# Reading an antibody interface with the toxin RelE, mutation by mutation

RelE is the toxin of a bacterial addiction module, or toxin–antitoxin pair. The site considered here combined a leucine-bearing loop, a set of positively charged strand residues and the protein's C-terminal stretch. The binder was an antibody Fv, made of VH and VL chains.

Target sequence: MTYRILYTEEAARRIGKLDKAVKERVGKAIKKLSEQPELGKRLTGLLSDRWSYRVGDWRILYKVKKNEVLILILTVGHRREVYDL

Starting design: VH: QVQLQQSGPRLVRPSQTLSLTCAISGDSITTEENLWSWIRQSPSRGLEWLGRTAWDDEWMNKYAVSVESRITVNPDTSRNQFTLQLNSVTPEDTALYYCARARSGSPDLIIFEYWGQGTLVTVSS VL: QSALTQPASVSGSPGQSITISCTGTSSDVGRYKYVHWYQQHPDKAPKVLLYENSIRPSGVSSRFSGSKSGNTASLTISGLQAEDQADYHCQSALSSRRIVFGGGTKLTVL

Folding the sequences together gives this model.
Amino acid sequence: MTYRILYTEEAARRIGKLDKAVKERVGKAIKKLSEQPELGKRLTGLLSDRWSYRVGDWRILYKVKKNEVLILILTVGHRREVYDL
Amino acid sequence: QVQLQQSGPRLVRPSQTLSLTCAISGDSITTEENLWSWIRQSPSRGLEWLGRTAWDDEWMNKYAVSVESRITVNPDTSRNQFTLQLNSVTPEDTALYYCARARSGSPDLIIFEYWGQGTLVTVSS
Amino acid sequence: QSALTQPASVSGSPGQSITISCTGTSSDVGRYKYVHWYQQHPDKAPKVLLYENSIRPSGVSSRFSGSKSGNTASLTISGLQAEDQADYHCQSALSSRRIVFGGGTKLTVL
């Protein structure tokens, strides 16, 4: 089963700014997530409706809407920027 | 239930180092996505974020630009706690200091979910 | 001086609705995207009241609601009650090193 992928404006902007090699790796990872959305790590606490998937030093933050068979990509960033705040 | 318990001296002389400890129960300091943070509060400046440490395969620290030359936040995994060290204090550093656990999904989405009880630190001669 | 501006104080009578604003400067890079609200009773630590502009954590009354338009976020308390008397702080982040709190608003229930 393959989930539809939607991007927030922020996610689309950040992905568009990635260098070519990183963008390709992130694209492959998002394709994997569309087939297996629970490959990431589910966040806990107030952000528990979100998932994080690791791609080298990069992280993809997303929501999984099982009833709609939909993944919403919220943002993508370097681990020193996305998690390292 | 997550609880943050603070300890440390309440009076510090100018030019000395302010040191506070935050002990964690109900969670592990090495749980990813947690930002173990220090925030202070004064009547004149309100709440002010100072910095934090976080575990993601290594300890990664971020500090507010205003204090970055004087601050260190150190994790202690064996005691499940973290410390604030602020060097060269002046009376302007007098404040109510809080530790907090923050959760982040991105650089612009940071929420301080759990707070310690607060420690009033006075910097005076 | 905080980059998020709140009124210093607001007052209301029981049963009324009040609104507390939190405004970022138009010159800030990145503009405030997500605003969170904390309630702080006297001698207590702040507690998350609303996050991501309008989402209520479990256990927070529906009398509290939030919105954001442009660089201004608003906290609205309907059906004001005596226990709502507290300080209210907005908070956002412009970057991983620029986490900003508003100056705080003291709410008095008359």

All structures and binding outcomes below were computed by a structure prediction model, and none was measured in an experiment. Numbering runs sequentially along each chain and follows no antibody scheme. Binder residues are marked VH or VL, and unmarked residues belong to the target.

In the starting design, acidic residues in VH CDR1 and CDR2 paired with target K41, R54, R59, R79 and R80. VH CDR3 and nearby VL residues gathered around target L46 and L47. Each design was made from, and compared with, the best one so far, called the baseline.

## Design 1: VH S106V

VH S106, in CDR3, only grazed target T75 and V82. Replacing it with valine was expected to make little difference, and the baseline stayed. The valine rested against T75, but this small nonpolar contact apparently added little.

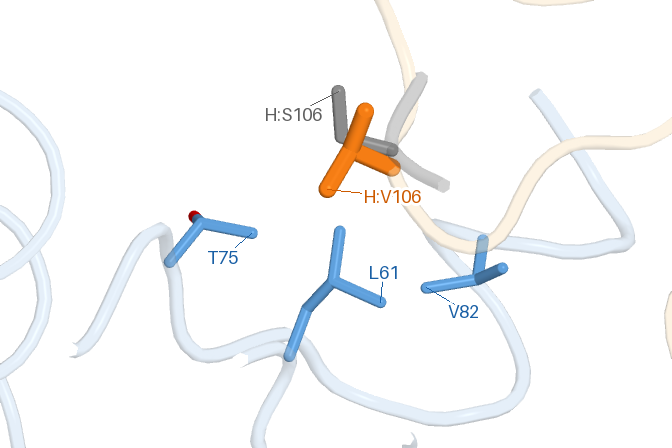
VH S106V near target L61, T75 and V82, with the old side chain gray, the new one orange and target residues blue. Dashes in these pictures mark polar contacts in a single prediction; the text follows the consensus of the predictions, so the two can differ.

## Design 2: VL S96F

VL S96, in CDR3, lay against target D84 and was changed to phenylalanine. Predicted binding stayed about level, so the serine remained. The ring settled on E81 and V82 while the binder shifted its pose, suggesting an exchange of contacts with no net gain.

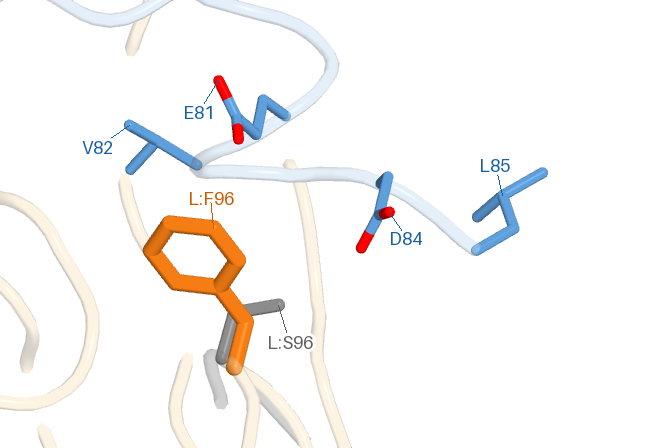
VL S96F beside target E81, V82, D84 and L85.

## Design 3: VH E33H

VH E33, in CDR1, formed a salt bridge with target K41 and touched L43 and Y83. Histidine in its place was expected to help, and this design became the baseline.

The histidine gave up K41, kept L43 and Y83, and hydrogen-bonded to S52 and Y83. Nearby, VH D57 gained a salt bridge to R59 while VH D56 lost one to R79. A largely neutral ring probably suited this partly nonpolar spot better than a carboxylate did.

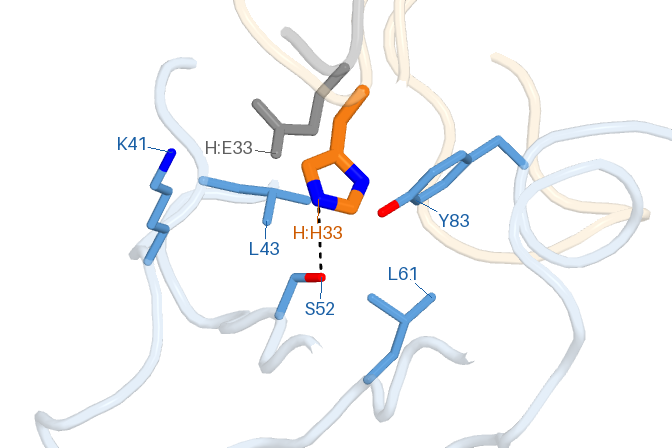
VH E33H among target K41, L43, S52, L61 and Y83.

## Design 4: VL Y51F

The framework residue VL Y51 leaned on target L46 and hydrogen-bonded to its backbone. Removing its hydroxyl by mutation to phenylalanine was expected neither to help nor to hurt, and was not carried forward. The hydrogen bond disappeared while the packing survived, so the ring seemed to be the more important part.

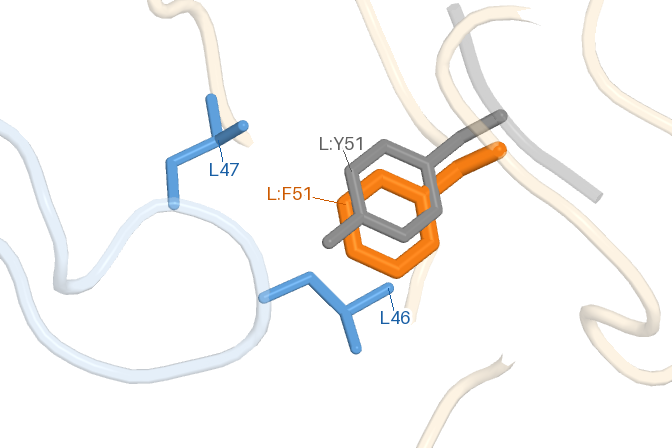
VL Y51F next to target L46 and L47.

## Design 5: VH E58D

VH E58, in CDR2, formed salt bridges with target R79 and R80. Shortening it to aspartate left predicted binding much the same, and the baseline held. The aspartate paired only with R80, which was apparently enough at this position.

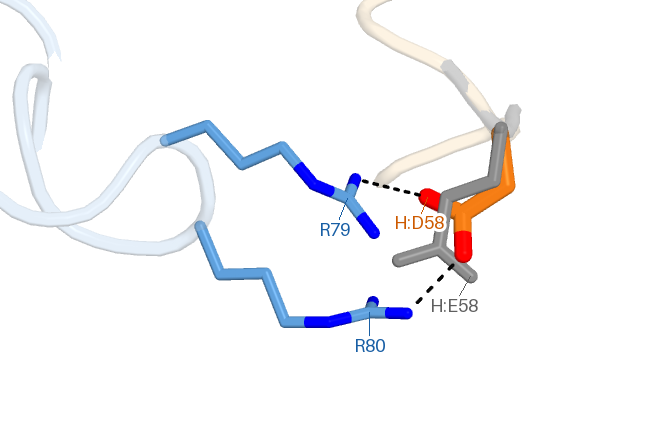
VH E58D with target R79 and R80.

## Design 6: VL P57Y

VL P57, in CDR2, sat against target L46. A tyrosine here was expected to hurt and was set aside. It still touched L46, but VL V48 lost its contact with that leucine, and VH E113 lost its hydrogen bond to the L46 backbone. The larger residue may have disturbed a close fit shared by both chains.

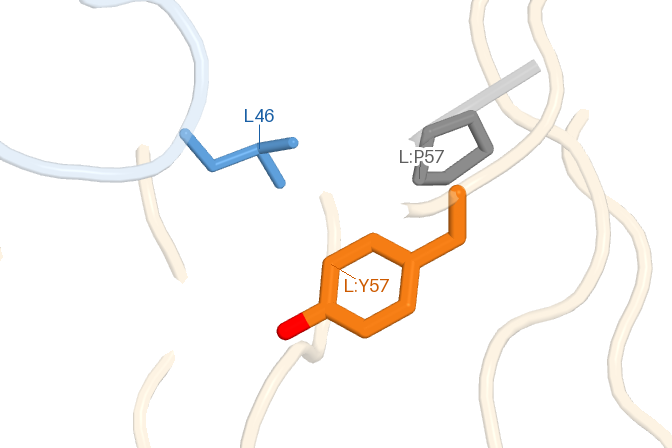
VL P57Y beside target L46.

## Design 7: VH H33D and VL S96P

Aspartate replaced VH H33, which contacted target L43, S52 and Y83. Proline replaced VL S96, which touched D84 and shared a backbone hydrogen bond with L85. Together they were expected to hurt, and neither was kept.

The aspartate traded the histidine's contacts for a salt bridge to R59. The proline, which has no backbone NH to donate, touched V82 and lacked the L85 bond. Either mutation could have been responsible.

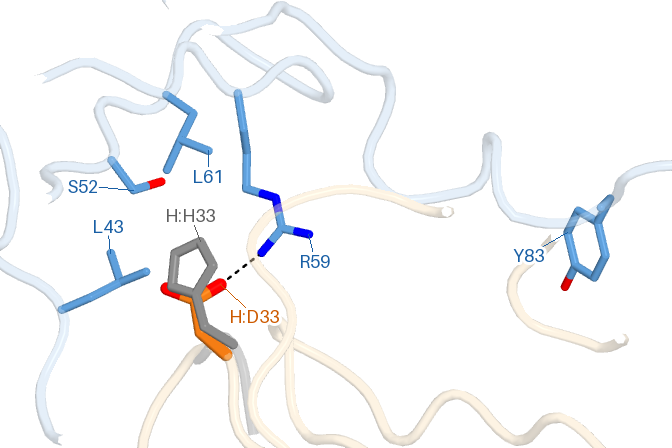
VH H33D among target L43, S52, R59, L61 and Y83.

## Design 8: VH H33M

VH H33, with its hydrogen bonds to target S52 and Y83, was next changed to methionine. The expected effect was neutral, so histidine stayed. Methionine made neither bond but nestled against L43, L61 and Y83. Filling this space with nonpolar atoms seemed to serve about as well as the histidine's mix of packing and polar contacts.

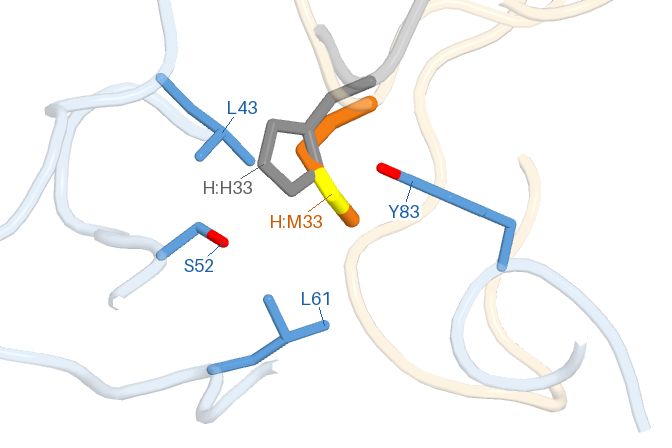
VH H33M with target L43, S52, L61 and Y83.

## Design 9: VH L109R and VL S95G

This design altered both CDR3 loops. VH L109, which rested on target L47, became arginine, and VL S95, which only brushed L85, became glycine. The pair was expected to hurt, leaving the baseline unchanged.

The arginine lost the L47 contact and brought its positive charge close to R50, while the glycine remained marginal to the interface. Lost packing and repulsion were plausible causes, although a looser VL loop could also have contributed.

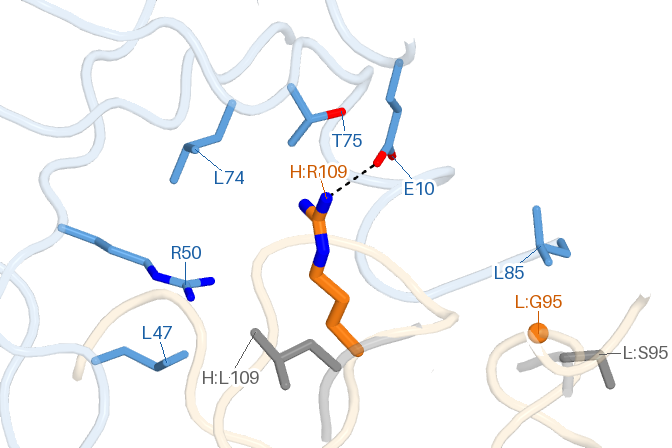
VH L109R and VL S95G with target residues including L47, R50 and L85.

## Design 10: VH S104L

VH S104, in CDR3, touched target Y83 and hydrogen-bonded to its backbone. Mutating it to leucine was expected to help, and it joined VH E33H in the baseline.

The leucine lay across both V82 and Y83. The Y83 backbone found new hydrogen-bond partners in VH H33 and VH R52, and VH L35 also came into contact with that tyrosine. The likely benefit was more buried nonpolar surface, with other residues making up for the serine's lost bond.

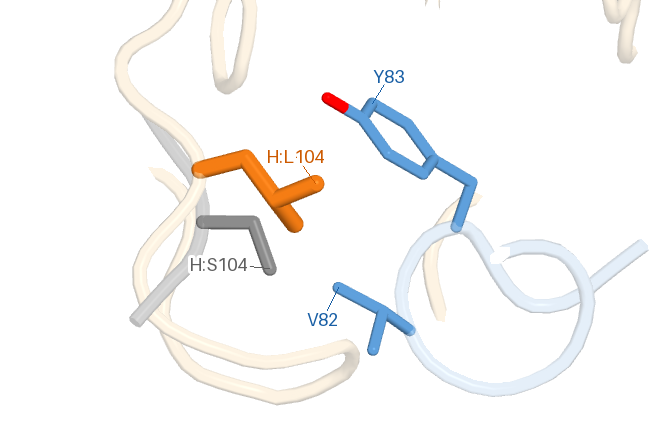
VH S104L beside target V82 and Y83.

## Design 11: VH I111W

VH I111, in CDR3, contacted target L46 and L47. Enlarging it to tryptophan was expected to hurt greatly, and isoleucine was retained. The complex could not be modelled with confidence, so there were no reliable new contacts to interpret. The indole may simply have been too large for the space beside the two leucines.

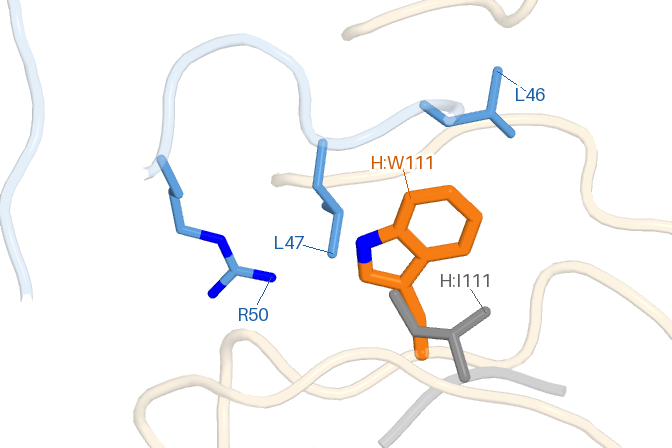
VH I111W near target L46, L47 and R50.

## Design 12: VH D56Y and VH R103L

VH D56, in CDR2, paired with target R54 and R59 and contacted R79 and Y83. VH R103, in CDR3, touched L43 and L47 and hydrogen-bonded to T44 and the L46 backbone. Changing them to tyrosine and leucine, respectively, was expected to have little net effect, and the baseline stood.

The tyrosine kept only the R79 contacts, and the leucine lay along G45, L46 and L47. New salt bridges from VH E32 to R59 and from VH D57 to R79 may have offset the losses. One mutation could also have masked the other.

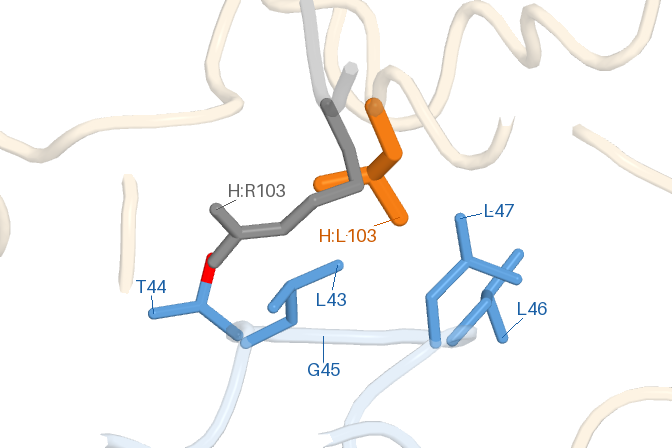
VH R103L along target L43, T44, G45, L46 and L47.

## Design 13: VL Y51R

In this baseline, the ring of VL Y51 covered target L46 and L47. Swapping it for arginine was expected to hurt badly, and the mutation was dropped.

The arginine touched L47, hydrogen-bonded to the L46 backbone and formed a salt bridge with D49, but it also approached the positive R50 and K63. Since phenylalanine had been tolerated, losing the ring and adding repulsion probably outweighed the new polar contacts.

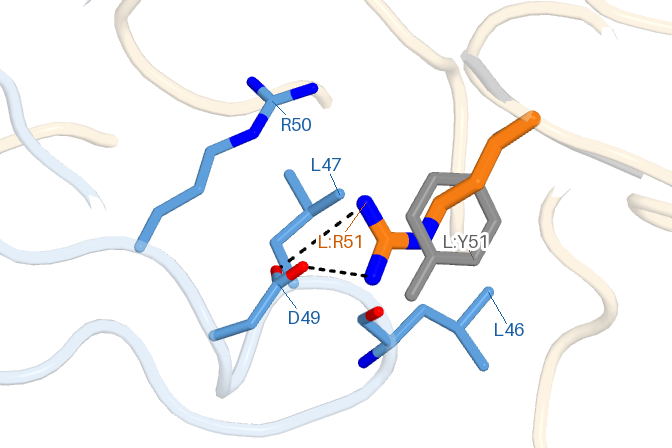
VL Y51R with target L46, L47, D49 and R50, the old binder superimposed on the new pose.

## Design 14: VH A54V and VH E113F

Valine replaced VH A54, a CDR2 residue against target Y83. Phenylalanine replaced VH E113, a CDR3 residue that touched L46 and hydrogen-bonded to its backbone. This combination was expected to hurt severely and was not kept.

The valine still met Y83 and the phenylalanine reached L46 and L47, but the backbone bond was gone and the pose moved. Extra bulk at either position might have displaced the binder, and the two effects could not be separated.

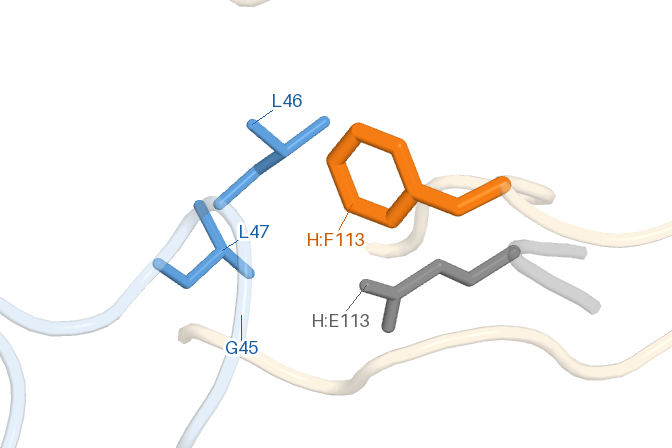
VH E113F beside target G45, L46 and L47.

## Design 15: VH H33V

VH H33 now touched target L43 and S52, hydrogen-bonding to S52 and, through its backbone, to Y83. With valine there, predicted binding fell sharply, so histidine again stayed.

The valine kept L43 and the backbone bond but lost S52. Methionine had also lacked the S52 bond without penalty, so the likelier problem was shape: a short, branched side chain could not fill the space as the longer ones did.

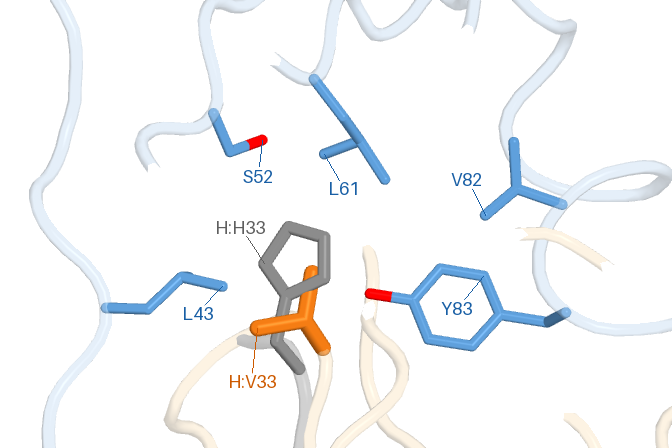
VH H33V among target L43, S52, L61, V82 and Y83.

## Design 16: VH R101L and VL N53V

VH R101, in CDR3, only skimmed target T44, and VL N53, in CDR2, had no consistent target contact. They became leucine and valine, respectively. The two together were expected to help, and both entered the baseline.

Neither new side chain made lasting contact with the target. Elsewhere, VH R103 shifted its packing from L43 to T44, VL Y51 regained its bond to the L46 backbone, and VH H33 lost its bond to S52. These small changes did not explain the gain. An indirect effect on loop shape was possible, but neither mutation could be credited alone.

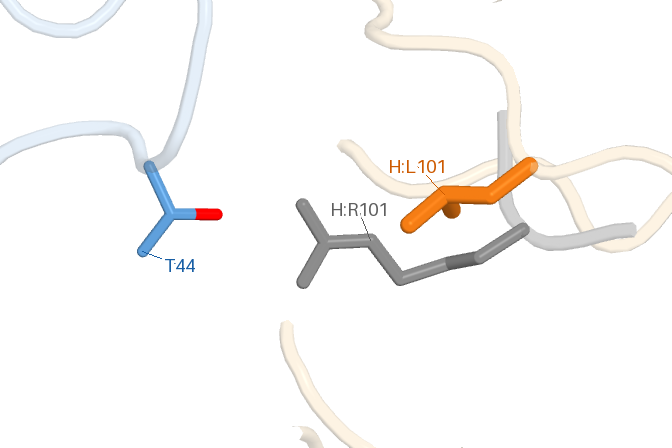
VH R101L near target T44.

## The resulting design

Design 16 was the best overall. It carried VH E33H, VH R101L, VH S104L and VL N53V, and was predicted to bind far better than the start, with a confidently modelled interface.

Final sequences: VH: QVQLQQSGPRLVRPSQTLSLTCAISGDSITTEHNLWSWIRQSPSRGLEWLGRTAWDDEWMNKYAVSVESRITVNPDTSRNQFTLQLNSVTPEDTALYYCALARLGSPDLIIFEYWGQGTLVTVSS VL: QSALTQPASVSGSPGQSITISCTGTSSDVGRYKYVHWYQQHPDKAPKVLLYEVSIRPSGVSSRFSGSKSGNTASLTISGLQAEDQADYHCQSALSSRRIVFGGGTKLTVL

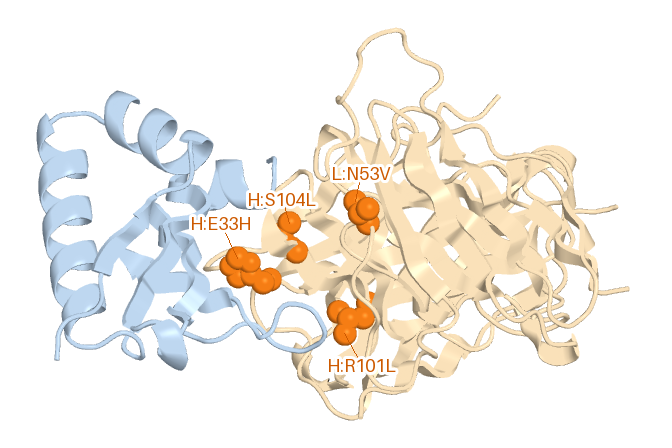
The whole final complex, with the target pale blue, the binder pale orange and side chains that differ from the start as orange spheres.

## What RelE wanted from a binder

The predictions favored a close nonpolar fit around target L46 and L47. VH L109, VH I111, VL V48, VL P57 and an aromatic ring at VL 51 supplied it, while VH R103 and VH E113 hydrogen-bonded to the target loop's backbone.

Around target Y83, they favored leucine over serine at VH 104, and a side chain with reach and little or no charge at VH 33, either histidine or methionine. VH L35, VH A54 and VH M60 completed the packing, and VL CDR3 met the neighboring D84.

Acidic residues at VH 32, VH 56 to 58 and VL 52 matched the target's arginines, although some of the VH salt bridges could be lost or exchanged at little predicted cost. Away from direct contact, VH L101 and VL V53 were favored as a pair.

The predictions argued against bulkier aromatics crowding L46 and L47, positive charge near R50, and short side chains at VH 33. New salt bridges did not rescue the designs in which they came with those features.